# Nanobody substitutions at the surface of a YCII-related protein

The target is a YCII-related domain-containing protein from Actinomycetes, and the sequence used may be one domain of it. The binding site comprises one face of a helix, the loop that precedes it and the neighbouring strands. All effects on binding described here, like the structures behind them, are computed and have not been measured.

Target sequence: MRFLLMHRLDESASEAWNPSPEFVARMGGLVEDWINRGILITAEGVHPSAKGARVRKEHGAAVSATDGPFTEAKEVIGGFVLINAADRAEAVAHAAQYADLFDAVEVEVRQVVEFEDLPA

Starting nanobody (VHH) sequence: QVQLVESGGGLVQPGGSLRLSCAASGFRFRLYSMNWVRQPPGKGLEWVSAIFFMWGPTYYADSVEGRFTIIRDNDKKMVYLQMTSLKTEDTAVYYCARVPGILTEETVSGLAPEGQGTQVTVSS

Computed backbone of the complex, before any changes:
Amino acid sequence: MRFLLMHRLDESASEAWNPSPEFVARMGGLVEDWINRGILITAEGVHPSAKGARVRKEHGAAVSATDGPFTEAKEVIGGFVLINAADRAEAVAHAAQYADLFDAVEVEVRQVVEFEDLPA
Amino acid sequence: QVQLVESGGGLVQPGGSLRLSCAASGFRFRLYSMNWVRQPPGKGLEWVSAIFFMWGPTYYADSVEGRFTIIRDNDKKMVYLQMTSLKTEDTAVYYCARVPGILTEETVSGLAPEGQGTQVTVSS
């Protein structure tokens, strides 16, 4: 099974997008371990919300777009990791290991839909 | 197989500029932090610079900060080192290196460079 690990960060934290050398070393070690064990499919970081936008379509309305920063949000998407795991419990254990690299983070763990999961 | 091919070295006068290139292949480049290290004549390896794969923050040895810039291009699988205000003490063979994180002055001594390096010579 594949799982999406989407992490959210508080942009107001002084080290949010400026990680310490220690964080970089720990993240790099985890990523290499996961590559070697076949856990990691891919990972990406994203820029702070000031470089982003939201696009909305609500029922009965035209599409709208709002530029960042997302000042009303406590936390914003910082990046994602896509992993292989046997089940949700294993995916959560991997996500906990990933989250432990951060001083503060939320990691949302979501199972990816496989072709075999779709209705005929 | 992993390949790192450094190029762009040469002879330059003090105060000059030079841009080094590193072509990477044989590994999942975008998932690795990339480093520049150098070996001055008759000395061991020194760490120069690193760029983190996530978000792209850059790190520099004190001796080069403000003068050197590391750049990566994930699409081309390239790492660059833009060097300015070159000094005679910058004379070295320069290597790019992939590591899980970044190298430090303490960890660089255990590195075995994977490429042949590129010679930078700064002299009058």

Residues are numbered sequentially along each chain, without an antibody numbering scheme. In the starting model, binder F52, F53 and W55 cover a largely nonpolar patch that includes target P19, F23, M27 and V31, while binder R30 forms a salt bridge with target E44. Every substitution is in the binder, and each design is compared with its parent, the best design up to that point.

## The binder's CDR2 and CDR3 loops

S109N leaves predicted binding essentially unchanged. Neither serine nor asparagine at this CDR3 position makes a lasting contact with the target, so the exchange probably has little to act on. The starting sequence remains the parent.

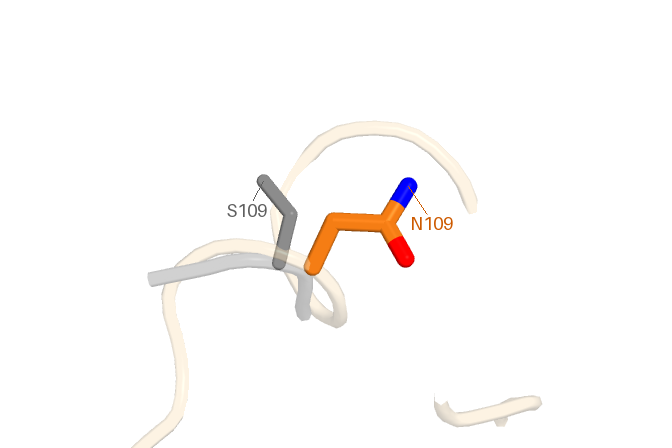
Binder S109N, with the old side chain in gray and the new one in orange; target residues, otherwise blue, are too distant to be drawn. Only one of the repeated predictions is pictured each time, with dashes for its possible hydrogen bonds; a bond that most other predictions lack is treated as absent in the text.

M54N is predicted to bind far worse. The methionine, in CDR2, rests against target G45 on a strand, whereas the asparagine variant cannot be placed reliably on the target. A short polar amide may be a poor replacement for a flexible nonpolar chain here.

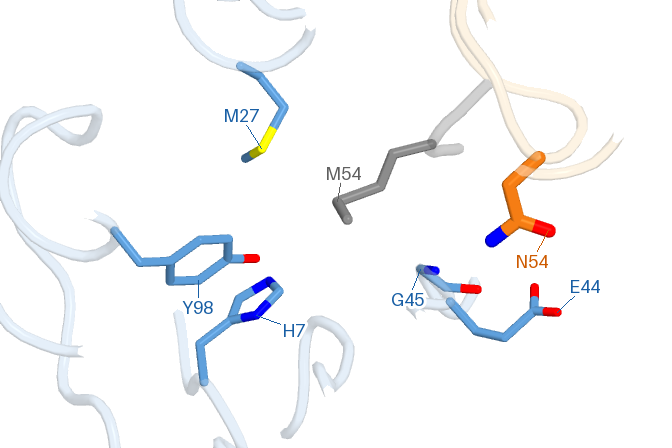
Binder M54N, laid onto the parent's pose, with target H7, M27, E44, G45 and Y98.

P100F+E106D+L111F ranks higher and becomes the parent. Binder P100 meets G28 and E32 on the target helix, and F100 extends this footprint to V31 and I35. Positions 106 and 111 make no consistent target contact before or after. Elsewhere, binder L31 loses target I35 and A43, and binder R28 loses its hydrogen bond to the target L40 backbone. The new ring at 100 is a plausible source of the gain, although this design alone cannot separate the substitutions.

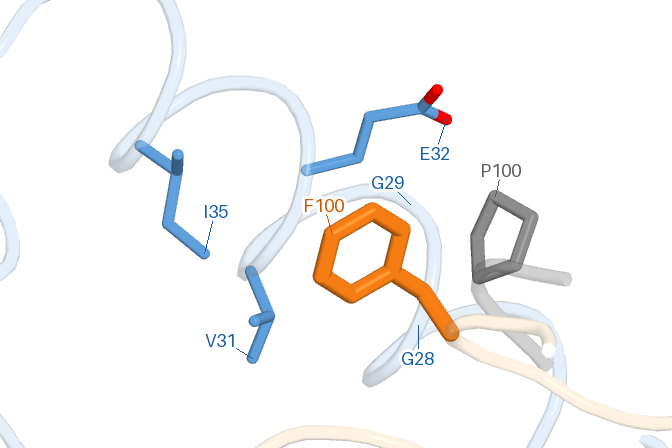
Binder P100F with target G28, G29, V31, E32 and I35.

With P57A, predicted binding is greatly improved, and the substitution is carried forward. The proline sits against target P19, while alanine only grazes the target loop at W17, N18 and P19. These lighter contacts do not explain the gain. One possibility is that removing the rigid ring lets CDR2 settle more favorably.

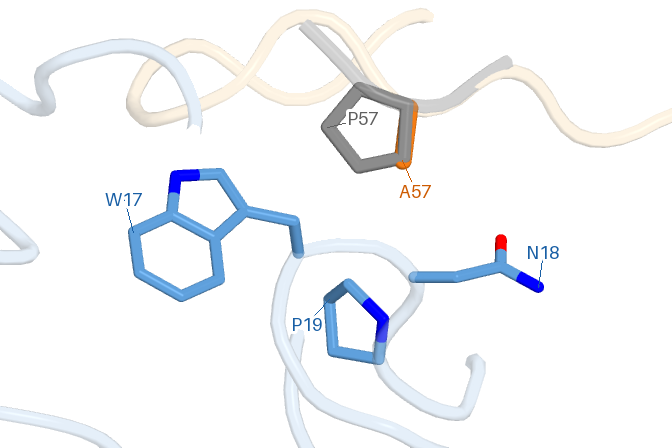
Binder P57A with target W17, N18 and P19.

## The target helix and the preceding loop

F100T is expected to hurt. Threonine keeps target G28 and E32 and adds contact with G29, including a hydrogen bond between backbones, but it does not reach V31 or I35. Binder L31 and Y32 pick up target I35, apparently without making up for the missing ring.

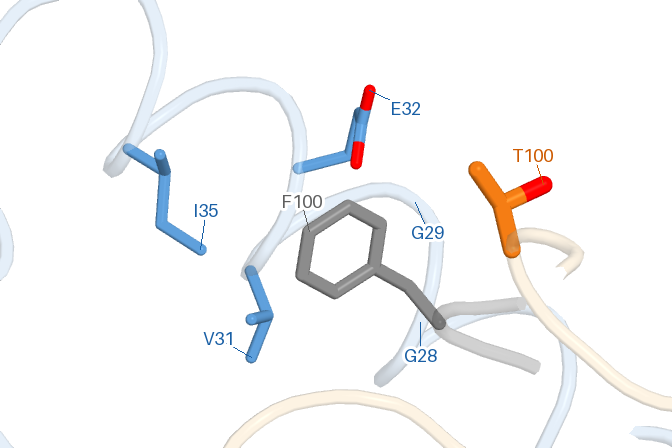
Binder F100T with target G28, G29, V31, E32 and I35.

Y59N ranks far lower than the parent. The tyrosine hydrogen-bonds to the backbone of target P19 and lies against P19, P21 and V24, where the loop enters the helix. Asparagine retains only a faint contact with P21. It seems too short to supply either the hydrogen bond or the nonpolar cover.

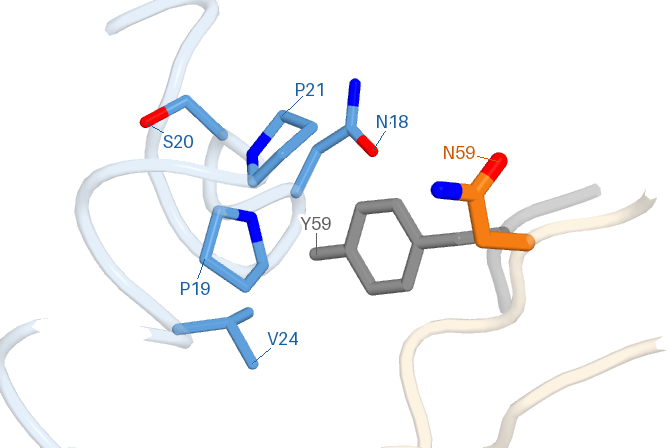
Binder Y59N with target N18, P19, S20, P21 and V24.

Predicted binding is sharply reduced by G101Q. The glycine lies lightly against target V24, A25 and G28, and glutamine makes firmer contact with A25 alone. Added contact is therefore no guarantee of improvement. CDR3 may need glycine's small size or backbone freedom to fit along the helix.

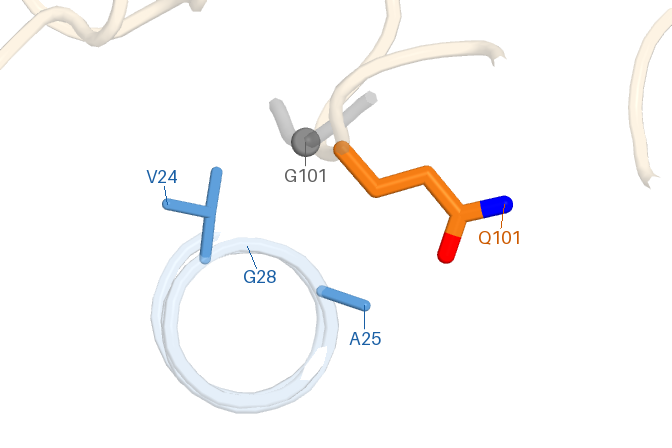
Binder G101Q with target V24, A25 and G28.

G101Y is predicted to bind worse, though the penalty is smaller than for glutamine. Tyrosine likewise trades glycine's light contacts with target V24, A25 and G28 for packing against A25. This supports a preference for glycine, but the contacts do not show why the larger replacement costs less.

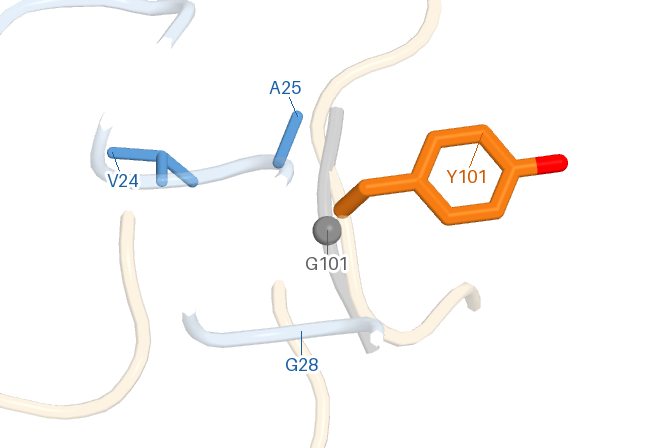
Binder G101Y with target V24, A25 and G28.

F100P, a return to the starting residue, ranks lower. Proline holds target G28 and E32 but gives up V31 and I35, and binder W55 loses target F102. Because binder D106 and F111 stay in place, this design isolates a predicted benefit of phenylalanine at 100, which the parent keeps.

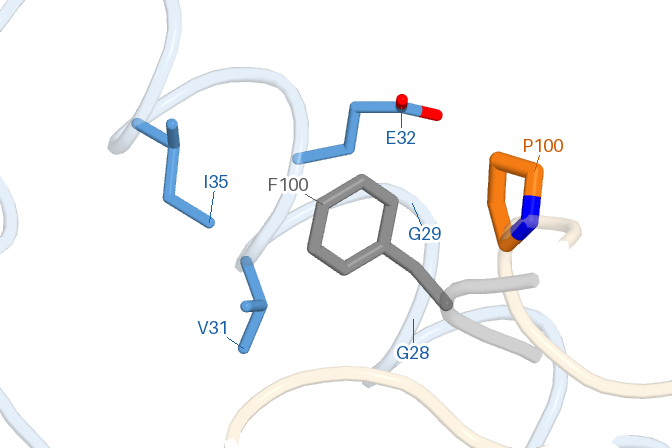
Binder F100P with target G28, G29, V31, E32 and I35.

## Contacts spanning the helix and the strands

S33R+M54H+F100W is predicted to bind much worse, and the modelled complex has no dependable arrangement. In the parent, binder S33 brushes target V24 and F100 covers the helix. Binder M54 now contacts target H7 and M27 and shares a backbone hydrogen bond with G45. Bulkier side chains could crowd these positions, but no single substitution can be blamed.

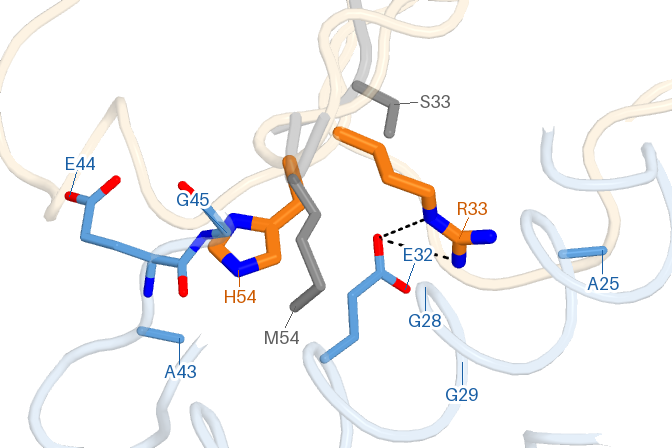
Binder M54H and S33R with target A25, G28, G29, E32, A43, E44 and G45.

For Y59N+F100N+G101L, predicted binding is greatly reduced. Binder N59 keeps only target P21, N100 meets target A25 and G28 while losing V31, E32 and I35, and L101 just reaches target A25. Binder R30 gains hydrogen bonds to target T42 and the A43 backbone. These apparently cannot offset the combined losses along the loop and helix, and Y59N is already costly alone.

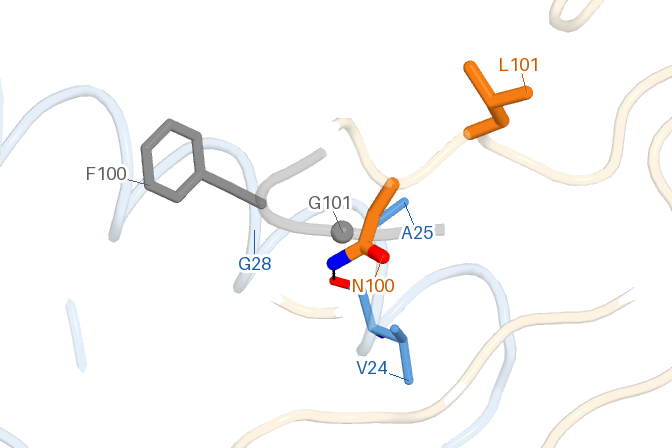
Binder F100N and G101L with target V24, A25 and G28, the parent being laid onto the new pose.

R30N+W55F+F100P ranks far lower. Neutral N30 loses the salt bridge to target E44. The parent's W55 contacts target L9, W17, P19, F23, G45 and F102 and hydrogen-bonds to the G78 backbone. Phenylalanine, smaller and without the indole NH, keeps only W17, P19 and G45. Binder P100 retains just target E32. Each loss could contribute, and their shares are unresolved.

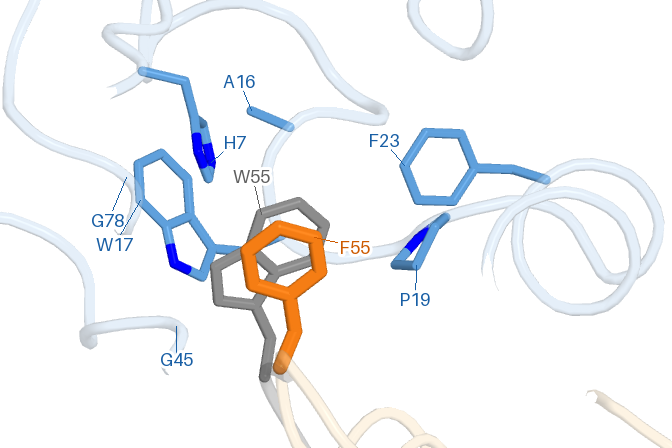
Binder W55F with target H7, A16, W17, P19, F23, G45 and G78.

R30K+S33R+G101N is expected to hurt severely. The substitutions alter the partner of target E44 and two small residues near target V24, and the new contacts are unknown because the variant's placement is uncertain. Both designs containing S33R share this uncertainty, which suggests that arginine fits poorly there, but neither tests it alone.

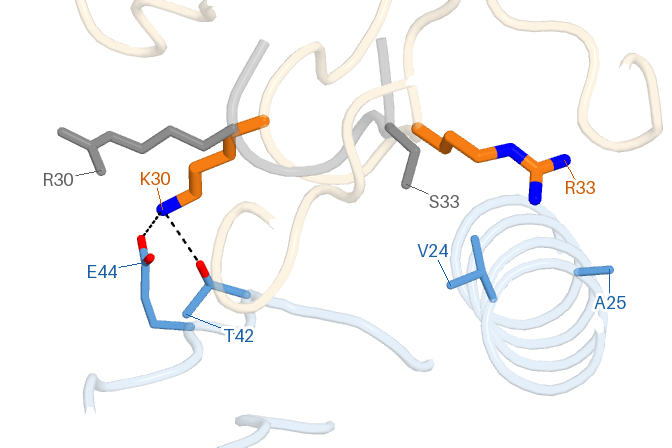
Binder R30K and S33R with target V24, A25, T42 and E44.

## Side chains in and beside CDR2

Y59L is predicted to bind worse. Leucine preserves nonpolar contact with target P21 and V24 but loses both the packing and the hydrogen bond at P19. The penalty is milder than for asparagine, suggesting that tyrosine contributes through its hydrophobic surface as well as its reach to the loop backbone.

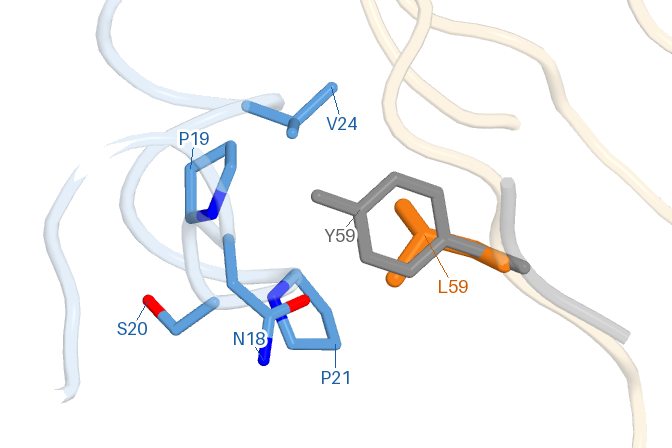
Binder Y59L with target N18, P19, S20, P21 and V24.

M54V ranks far below the parent. Valine only skims target G45, losing the backbone hydrogen bond and the contacts with H7 and M27. The adjacent binder W55 also loses target L9, F23 and F102. Since both valine and asparagine fare badly, this position probably needs methionine's length and flexibility, and nonpolar character alone seems insufficient.

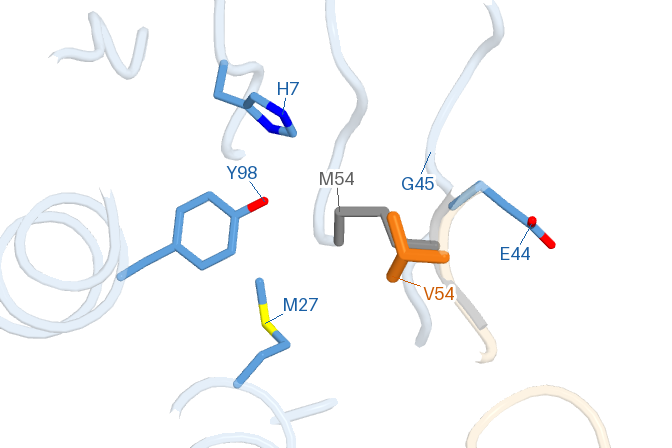
Binder M54V with target H7, M27, E44, G45 and Y98.

## CDR3 on the helix face

With F100Y, predicted binding is about the same, and the parent retains phenylalanine. Tyrosine covers the same target residues, G28, V31, E32 and I35. The shared aromatic ring appears to be what matters, perhaps because target G28 has no side chain and leaves room for a flat group.

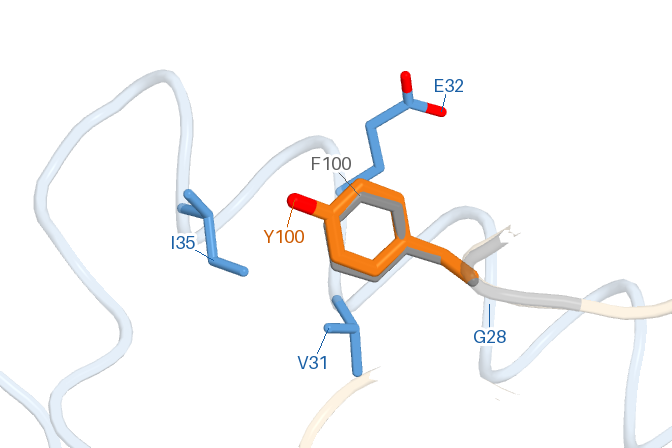
Binder F100Y with target G28, V31, E32 and I35.

F100Q reduces predicted binding. Glutamine contacts target G28, G29 and E32 and forms a hydrogen bond to E32, but it misses V31 and I35. As with threonine, a new polar interaction seems to be worth less than a ring against these nonpolar side chains.

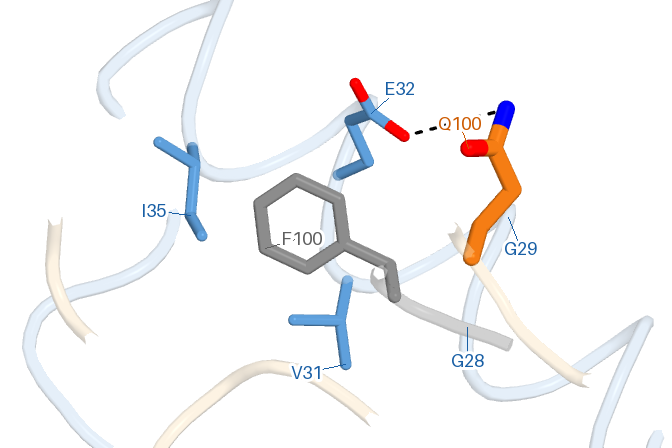
Binder F100Q with target G28, G29, V31, E32 and I35.

A57S+F100P+G101Y is predicted to bind far worse. Serine, like alanine, makes only glancing contact with target W17, N18 and P19. Binder P100 again loses target V31 and I35, and Y101 rests against target A25. F100P and G101Y each rank lower alone, so their penalties may accumulate, while the effect of A57S is not isolated.

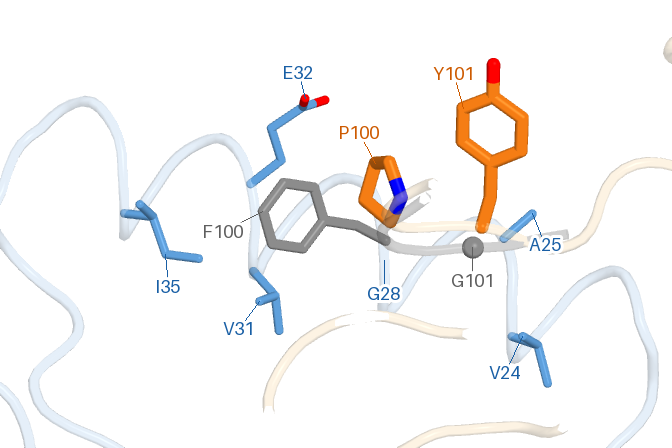
Binder F100P and G101Y with target V24, A25, G28, V31, E32 and I35.

## The complete interface

The best design overall is P57A+P100F+E106D+L111F. It is predicted to bind far better than the starting nanobody, and its interface is modelled with confidence.

Final sequence: QVQLVESGGGLVQPGGSLRLSCAASGFRFRLYSMNWVRQPPGKGLEWVSAIFFMWGATYYADSVEGRFTIIRDNDKKMVYLQMTSLKTEDTAVYYCARVFGILTEDTVSGFAPEGQGTQVTVSS

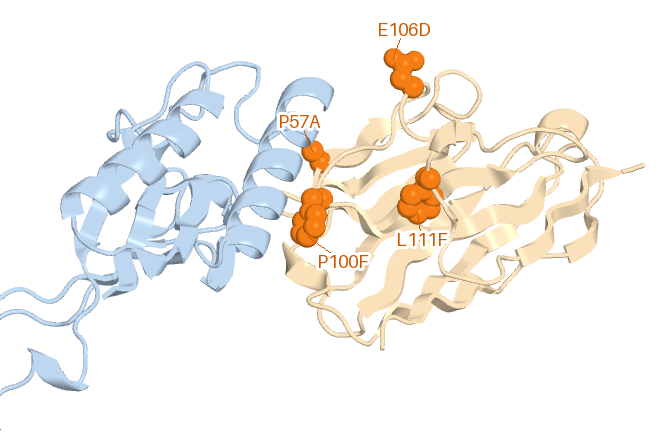
The final complex, with the target in pale blue, the binder in pale orange and side chains that differ from the start as orange spheres.

The predictions favor a largely aromatic binder surface supported by hydrogen bonds to the target backbone. Single substitutions point to phenylalanine or tyrosine at binder position 100, reaching target V31 and I35, and to tyrosine at 59, spanning target P19, P21 and V24. They also favor methionine at 54, which contacts target H7, M27 and G45. Small residues are preferred at two positions, glycine at 101 and alanine over proline at 57.

The modelled interface also rests on binder W55 between the target loop and strands, on the nonpolar binder residues L31, F52, F53 and I102, and on binder R28 and R30, which engage the target I41 backbone and E44 respectively. None of these is varied alone, so the case for keeping them comes mainly from their contacts. The predictions argue against shorter side chains at 54 or 59, added bulk at 101, exchanging the ring at 100 for proline or a polar nonaromatic group and, less certainly, arginine at 33.